Side-chain changes in a nanobody against a lipoyl-binding domain

The target was a lipoyl-binding domain-containing protein from Pseudomonadota, with the sequence: MSEIRIPEDCWDDDSEGAISTWYFDDGDKVESGDVVCEVMNEKVSTEITAPASGLLKIAVPAETPVKKGAVIASVSS

The starting binder was a nanobody (VHH) of 115 residues: QLQLVESGGGLVQAGGSMRLSCAASRNIAFFVVGWHRQAPGKQRELVAKIFLESTDYADSVKGRFTISRDNTKNTVYLQMNSLKVEDTAVYYCAAHLAVDNVWYWGQGTQVTVSS

In silico complex, binder last:
């Protein structure tokens, strides 16, 4: 199992952001390097990629406030 | 394309309260949404803004005005309490999405505070 986190360097401050779009549904098969979601705060939008291949398990739905470093999903084989 | 429609403005006595609504034509959960106002002969100024659960206010309205949102209705509200004559202005709803760097504006609603 590999965790998917919002990178600590997604934006310059400690503000909250949110997942704007999940490109896959919970339980979908993903491949390493797939763009699985987009996250944003007031100023920046960043794509997040899958770190491994397997089944995506979404932990944080879109539109939910999150801080950098939060676990937003996992990938399990 | 985003359309914003303000409502709730009108005439109110000083010391009174009023709630403005800004209805959006689509989901605005990821927009920075704000209320701006412009009094006659003055520059348009930001009154309040909201992004997710974070709010900011102009010093002139802190403690009197509250911005809030209802994402299930795609609507942002401005509750205005303890109104003063100097709050008289046209109030505009505005929204901005980070990736676009474009502001969308409503048509404005007149708020008139009488003594």
């Amino acid at each position: 199992m590999s965790e998917i986190r919002i990178p600590e360097d997604c934006w310059d401050d400690d503000s909250e952001g949110a997942i704007s779009t999940w490109y896959f549904d919970d339980g979908d098969k993903v491949e390493s390097g797939d763009v699985v979601c987009e996250v944003m705060n007031e100023k920046v939008s960043t794509e997040i990629t899958a770190p491994a291949s397997g089944l995506l398990k979404i932990a944080v739905p879109a539109e939910t406030p999150v801080k950098k470093g939060a676990v937003i999903a996992s990938v399990s084989s | 394309q985003l359309q914003l429609v303000e409502s709730g403005g009108g005439l109110v006595q000083a010391g009174g309260s009023m709630r403005l609504s800004c209805a959006a034509s689509r989901n605005i959960a990821f927009f920075v949404v704000g209320w701006h106002r412009q009094a006659p002969g003055k520059q348009r100024e930001l009154v309040a803004k909201i992004f997710l659960e974070s709010t900011d206010y102009a010093d002139s309205v802190k403690g009197r005005f509250t911005i809030s949102r209802d994402n299930t209705k795609n609507t942002v509200y401005l509750q205005m309490n303890s109104l003063k004559v100097e709050d008289t202005a046209v109030y505009y709803c505005a929204a901005h999405l980070a990736v676009d760097n474009v502001w969308y504006w409503g048509q404005g609603t007149q708020v008139t505070v009488s003594s």

The site combined target strand residues, including Ala18, Ile19, Ser20 and Met40, with loops bearing the acidic Glu16, Glu42 and Glu63. In the starting binder's first antigen-binding loop, CDR1, Asn27 and Ala29 met target Glu63, Phe30 lay across the strand residues, and Val32 rested against target Glu42. In CDR2, Lys49 formed a salt bridge with that same glutamate, and Phe51, Leu52 and Glu53 also touched the target. Ala98 in CDR3 contacted target Lys43.

Numbering runs sequentially along each chain and follows no antibody scheme. All structures and outcomes described here were computed, and none was measured. Each design was made from and compared with the baseline, meaning the best design up to that point.

Arginine in place of the binder's Phe30 was predicted to impair binding. The phenyl ring had lain against target Ala18, Ile19, Ser20, Met40 and Glu63, whereas the arginine design could not be placed on the target with confidence. A charged group is costly to bury, and this partly nonpolar patch probably offered too little in return. The starting design remained the baseline.

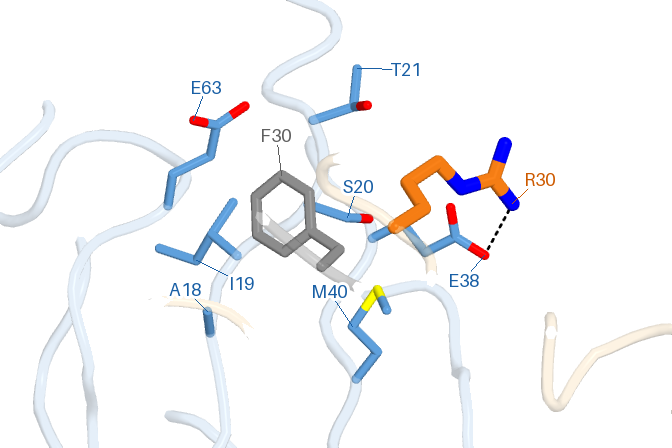
Arginine (orange) in place of the binder's Phe30 (gray), with target residues in blue, including Ala18, Ser20, Met40 and Glu63. Dashes in these pictures mark polar contacts in a single prediction; the text counts only contacts that most of the models share.

With leucine in place of Phe30, the nanobody was predicted to bind far better. Leucine kept the contacts with target Ser20, Met40 and Glu63 and gave up those with Ala18 and Ile19, while binder Leu52 gained a contact with target Glu16. Touching more residues had evidently been no advantage to the ring, and a smaller, branched hydrocarbon may have fitted the space more comfortably. This design became the baseline.

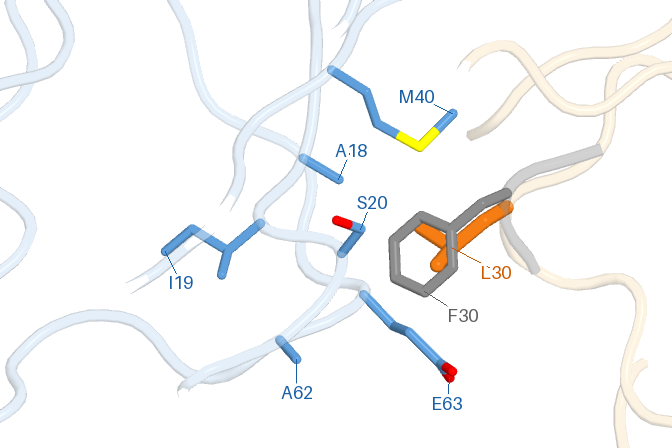
Leucine in place of Phe30, shown with target Ala18, Ile19, Ser20, Met40 and Glu63.

Lysine in place of Phe51, in CDR2, brought a large predicted loss. Phenylalanine had packed against target Asn41 and Glu42, and no reliable binding arrangement emerged with lysine. Although a positive charge might seem suited to a nearby glutamate, the result suggested that this position needed the ring's broad nonpolar surface. Phe51 was kept.

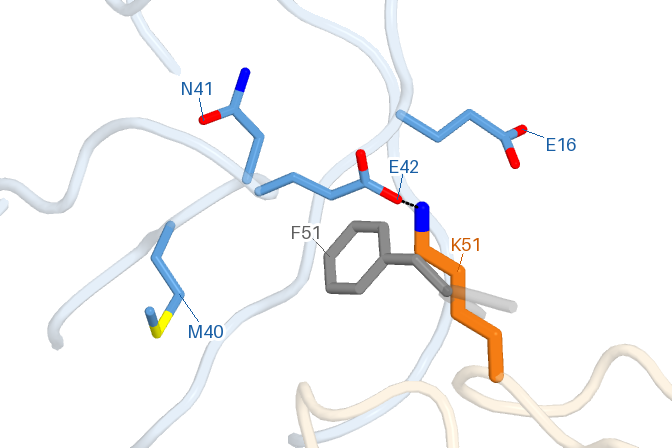
Lysine in place of Phe51, near target Glu16, Met40, Asn41 and Glu42.

Isoleucine in place of Ala29, in CDR1, was predicted to improve binding. Both side chains contacted target Glu63, but the larger one could plausibly cover more of the glutamate's hydrocarbon stem. Contacts also appeared in CDR2: Phe51 reached target Met40, and target Glu16 gained a backbone hydrogen bond with binder Glu53 and a hydrogen bond with binder Ser54. The benefit may therefore have been partly indirect. Ile29 joined Leu30 in the baseline.

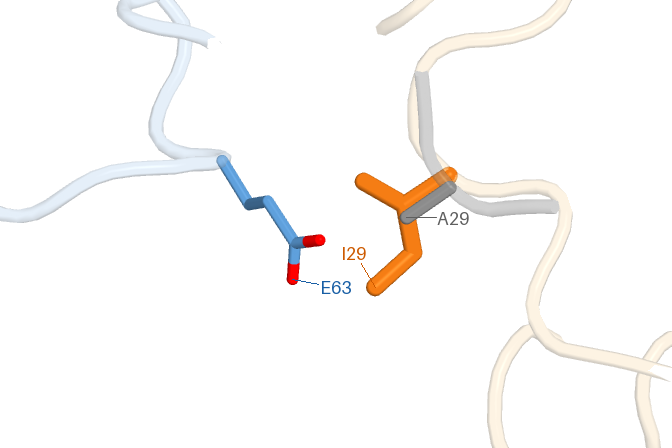
Isoleucine in place of Ala29, beside target Glu63.

A design with arginine in place of Val99, in CDR3, scored about level with the baseline. Valine had only grazed target Ser20, Glu38, Met40 and Ser45, while arginine packed against Glu38 and Met40 and made a salt bridge with Glu38. Elsewhere, binder Leu30 and Phe51 lost contact with target Met40, and Ser54 lost its hydrogen bond to target Glu16. These losses may have cancelled the new ion pair, and the change was not carried forward.

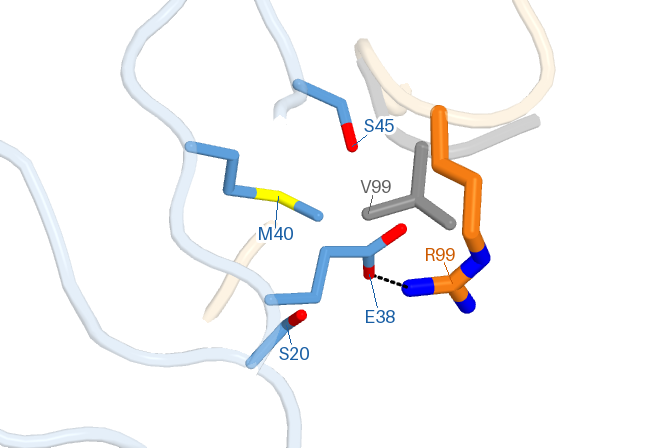
Arginine in place of Val99, with target Ser20, Glu38, Met40 and Ser45.

Proline in place of Phe51 scored far below the baseline. The ring's contacts with target Met40, Asn41 and Glu42 gave way to a complex too uncertain to interpret. Proline has little of phenylalanine's reach and also constrains the backbone, so either lost packing or a distorted CDR2 could have been responsible.

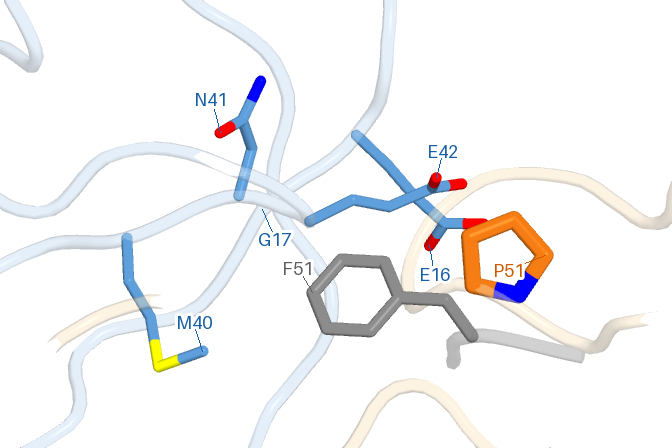
Proline in place of Phe51, laid onto the earlier design's pose, with target residues including Met40, Asn41 and Glu42.

Tryptophan in place of Val99 was predicted to impair binding severely. The indole pressed against target Met40 and Ser45, which valine had merely brushed, and binder Ala98 gained a contact with target Glu42. However, binder Leu52, Glu53 and Ser54 lost their packing or hydrogen bonds with target Glu16. Accommodating a rigid, bulky ring in CDR3 may have shifted the nanobody at the expense of CDR2. The baseline was unchanged.

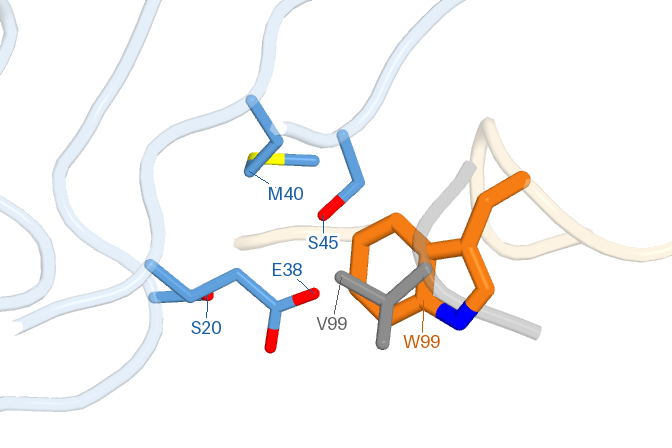
Tryptophan in place of Val99, with target Ser20, Glu38, Met40 and Ser45.

Arginine in place of Glu53, together with alanine in place of Val99, gave a predicted gain. Binder Glu53 had held a negative charge close to target Glu16, and arginine replaced that pairing with a salt bridge while still touching target Pro65. Alanine, like valine, made only glancing contact. Binder Phe51 lost its contact with target Met40, and Leu52 and Ser54 lost theirs with target Glu16. The charge reversal was a plausible source of the gain, but neither change was tested alone. Both entered the baseline.

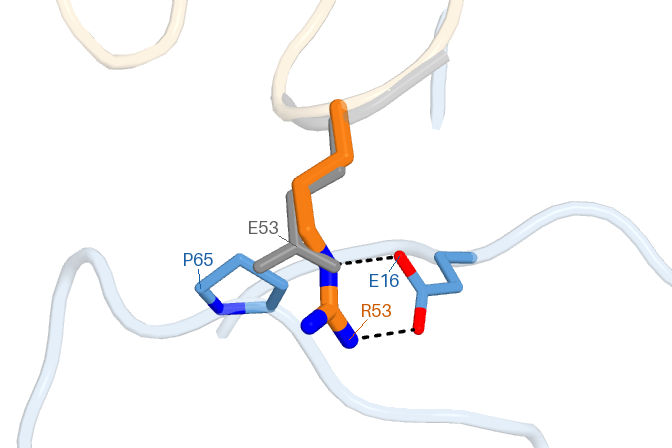
Arginine in place of Glu53, beside target Glu16 and Pro65.

With phenylalanine in place of Leu52, in CDR2, the nanobody was predicted to bind worse. Leucine had fitted against target Gly17, Ala18 and Pro65. The ring retained Ala18 and Pro65 but not Gly17, and the neighbouring binder Arg53 no longer touched Pro65. A larger, flat side chain apparently matched this surface less well, so Leu52 stayed.

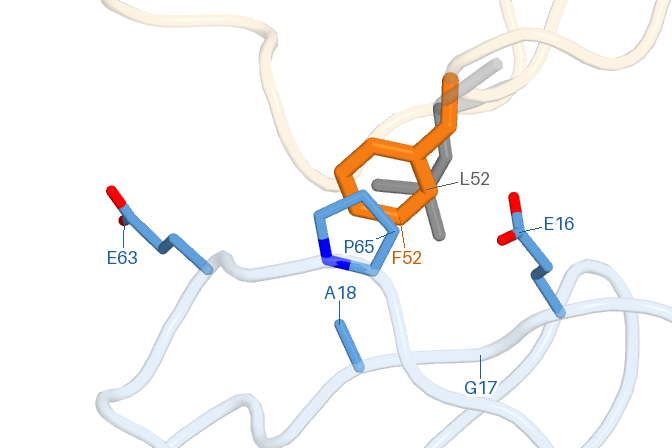
Phenylalanine in place of Leu52, with target residues including Gly17, Ala18 and Pro65.

Tryptophan in place of Leu30 produced a large predicted loss. Leucine had sat against target Ser20, Met40 and Glu63, but the tryptophan design had no dependable modelled position. Taken with leucine's earlier advantage over phenylalanine, this suggested limited room for aromatic rings at position 30.

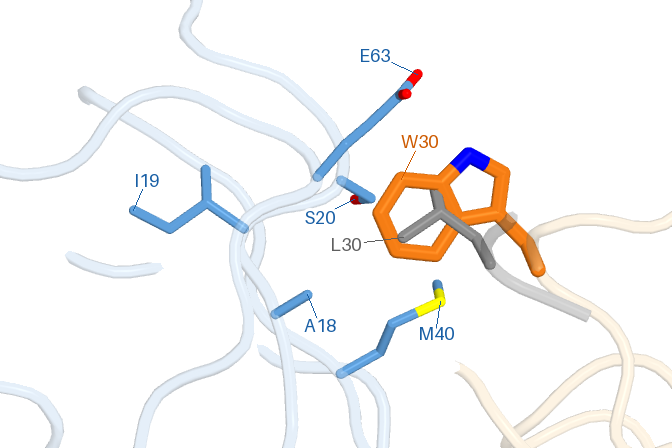
Tryptophan in place of Leu30, with target Ala18, Ile19, Ser20, Met40 and Glu63.

A design with tyrosine in place of Arg53 scored far below the baseline. Tyrosine preserved the contact with target Pro65 but could not form the salt bridge with Glu16. Aromatic rings often pack well on proline, yet here that seemed a poor substitute for a complementary charge.

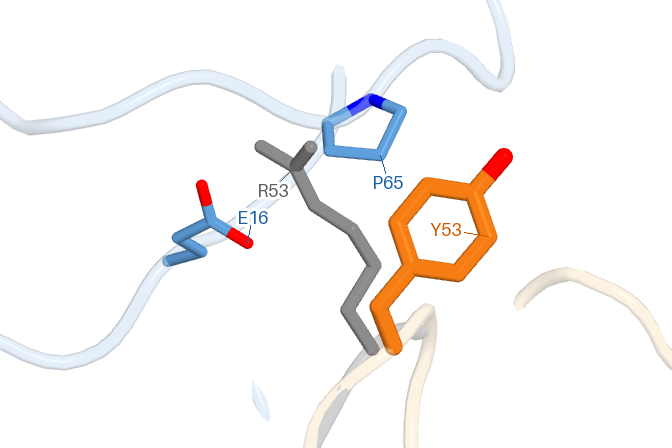
Tyrosine in place of Arg53, beside target Glu16 and Pro65.

Phenylalanine in place of Arg53 was also predicted to bind far worse. Again the contact with target Pro65 survived and the salt bridge with Glu16 disappeared. The similar outcomes with and without a hydroxyl pointed to the missing charge or the ring itself as the cause. Arg53 was retained.

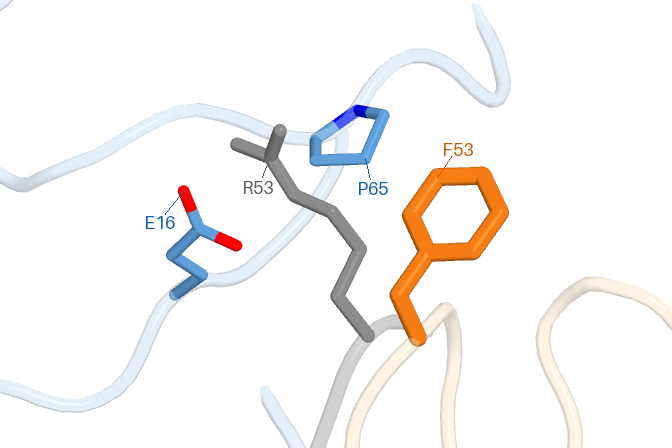
Phenylalanine in place of Arg53, beside target Glu16 and Pro65.

Asparagine in place of Lys49, in CDR2, and threonine in place of His96, in CDR3, were together predicted to impair binding. The short, neutral asparagine scarcely reached target Glu42, lysine's salt-bridge partner. Histidine had brushed the same glutamate, and threonine made no consistent contact. Elsewhere, binder Asn27 gained a hydrogen bond to target Glu63. In CDR3, Leu97 left target Met40, Ala98 exchanged target Lys43 for Glu42, and the backbone of Ala99 hydrogen-bonded to that of Glu42. The lost salt bridge may have outweighed these new contacts, although the effects of the two changes could not be separated. Neither was kept.

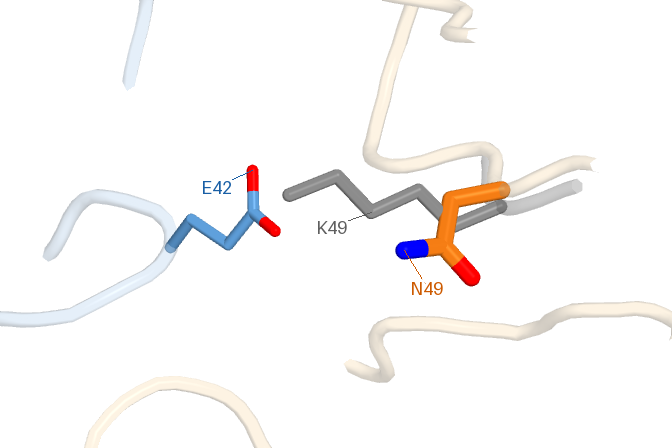
Asparagine in place of Lys49, beside target Glu42.

Lysine in place of Leu30 led to a large predicted loss. Leucine's packing on target Ser20, Met40 and Glu63 was removed, and the complex could no longer be modelled with confidence. As with arginine at this position, the nearby Glu63 seemed insufficient to offset placing a charge against the Met40 patch.

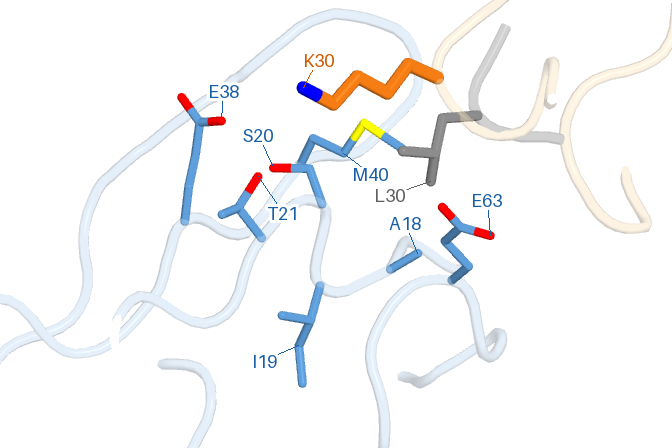
Lysine in place of Leu30, with target residues including Ser20, Glu38, Met40 and Glu63.

Leucine in place of Ile29, combined with phenylalanine in place of Leu30, scored far below the baseline. Leu29 still touched target Glu63, and Phe30 added target Ala18 and Ile19 to the contacts with Ser20, Met40 and Glu63, so the contacts alone did not explain the drop. It agreed with the earlier preference for leucine at position 30, though the altered branching at position 29 may have contributed. Both changes were set aside.

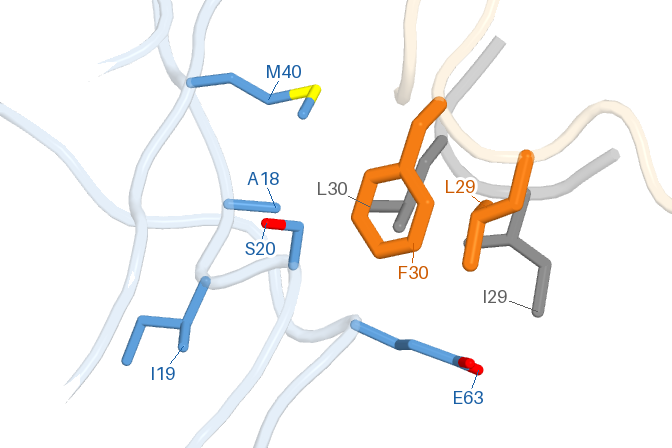
Leucine in place of Ile29 and phenylalanine in place of Leu30, with target Ala18, Ile19, Ser20, Met40 and Glu63.

With glutamate in place of Arg53 and valine in place of Ala98, the nanobody was predicted to bind worse. Glutamate lost the contact with target Pro65 and put a like charge beside Glu16, where the salt bridge had been. Valine kept alanine's contacts with target Lys43 and Val44 and added Met40 and Glu42, while binder Phe51 regained target Met40. The extra packing may have softened an electrostatic penalty, but valine's own effect was not isolated. The baseline stood.

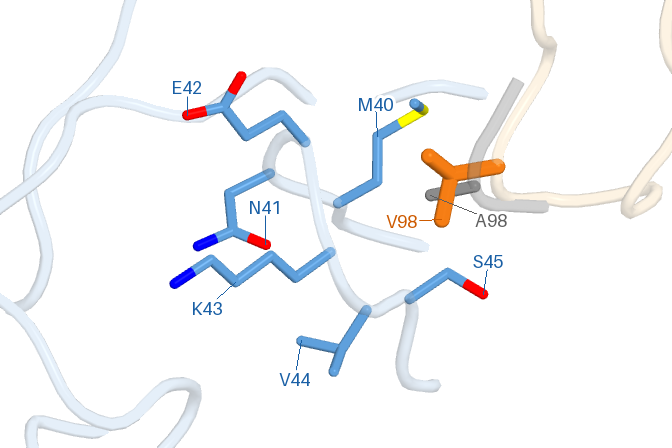
Valine in place of Ala98, with target residues Met40 through Ser45.

The best design overall carried isoleucine in place of Ala29, leucine in place of Phe30, arginine in place of Glu53 and alanine in place of Val99. It was predicted to bind far better than the starting nanobody, and its interface was modelled with moderate confidence. Its sequence was: QLQLVESGGGLVQAGGSMRLSCAASRNIILFVVGWHRQAPGKQRELVAKIFLRSTDYADSVKGRFTISRDNTKNTVYLQMNSLKVEDTAVYYCAAHLAADNVWYWGQGTQVTVSS

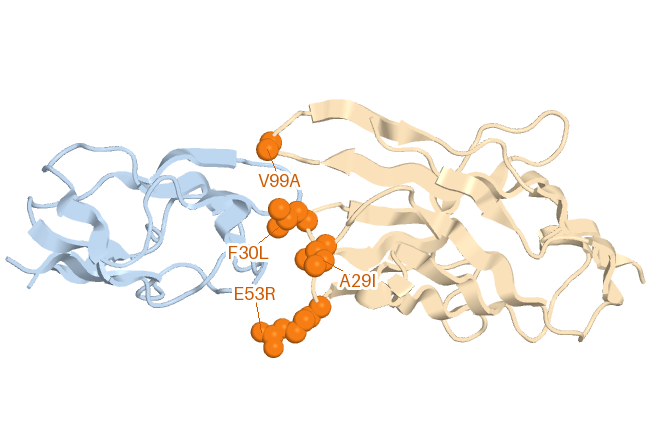
The whole final complex, with the target in pale blue, the binder in pale orange and the side chains that differ from the start as orange spheres.

Taken together, the predictions favored a binder with well-fitted nonpolar side chains and positive charges facing target Glu16 and Glu42. In CDR1 this meant isoleucine at position 29, against target Glu63, and leucine at position 30, against target Ser20, Met40 and Glu63. In CDR2 it meant phenylalanine at 51, on target Asn41 and Glu42, leucine at 52, on target Gly17, Ala18 and Pro65, and arginine at 53, paired with target Glu16. Lysine at 49, paired with target Glu42, also appeared worth keeping, although the evidence came from a double change. In CDR3, Leu97 and Ala98 supplied packing on target Met40, Lys43 and Val44, and a small residue sufficed at 99.

The predictions disfavored aromatic or positively charged residues at binder position 30, lysine or proline at 51, phenylalanine at 52, aromatic and probably acidic residues at 53, and tryptophan at 99. Added contacts, even a salt bridge on this acidic target, brought no assured predicted gain when existing ones were lost along the way.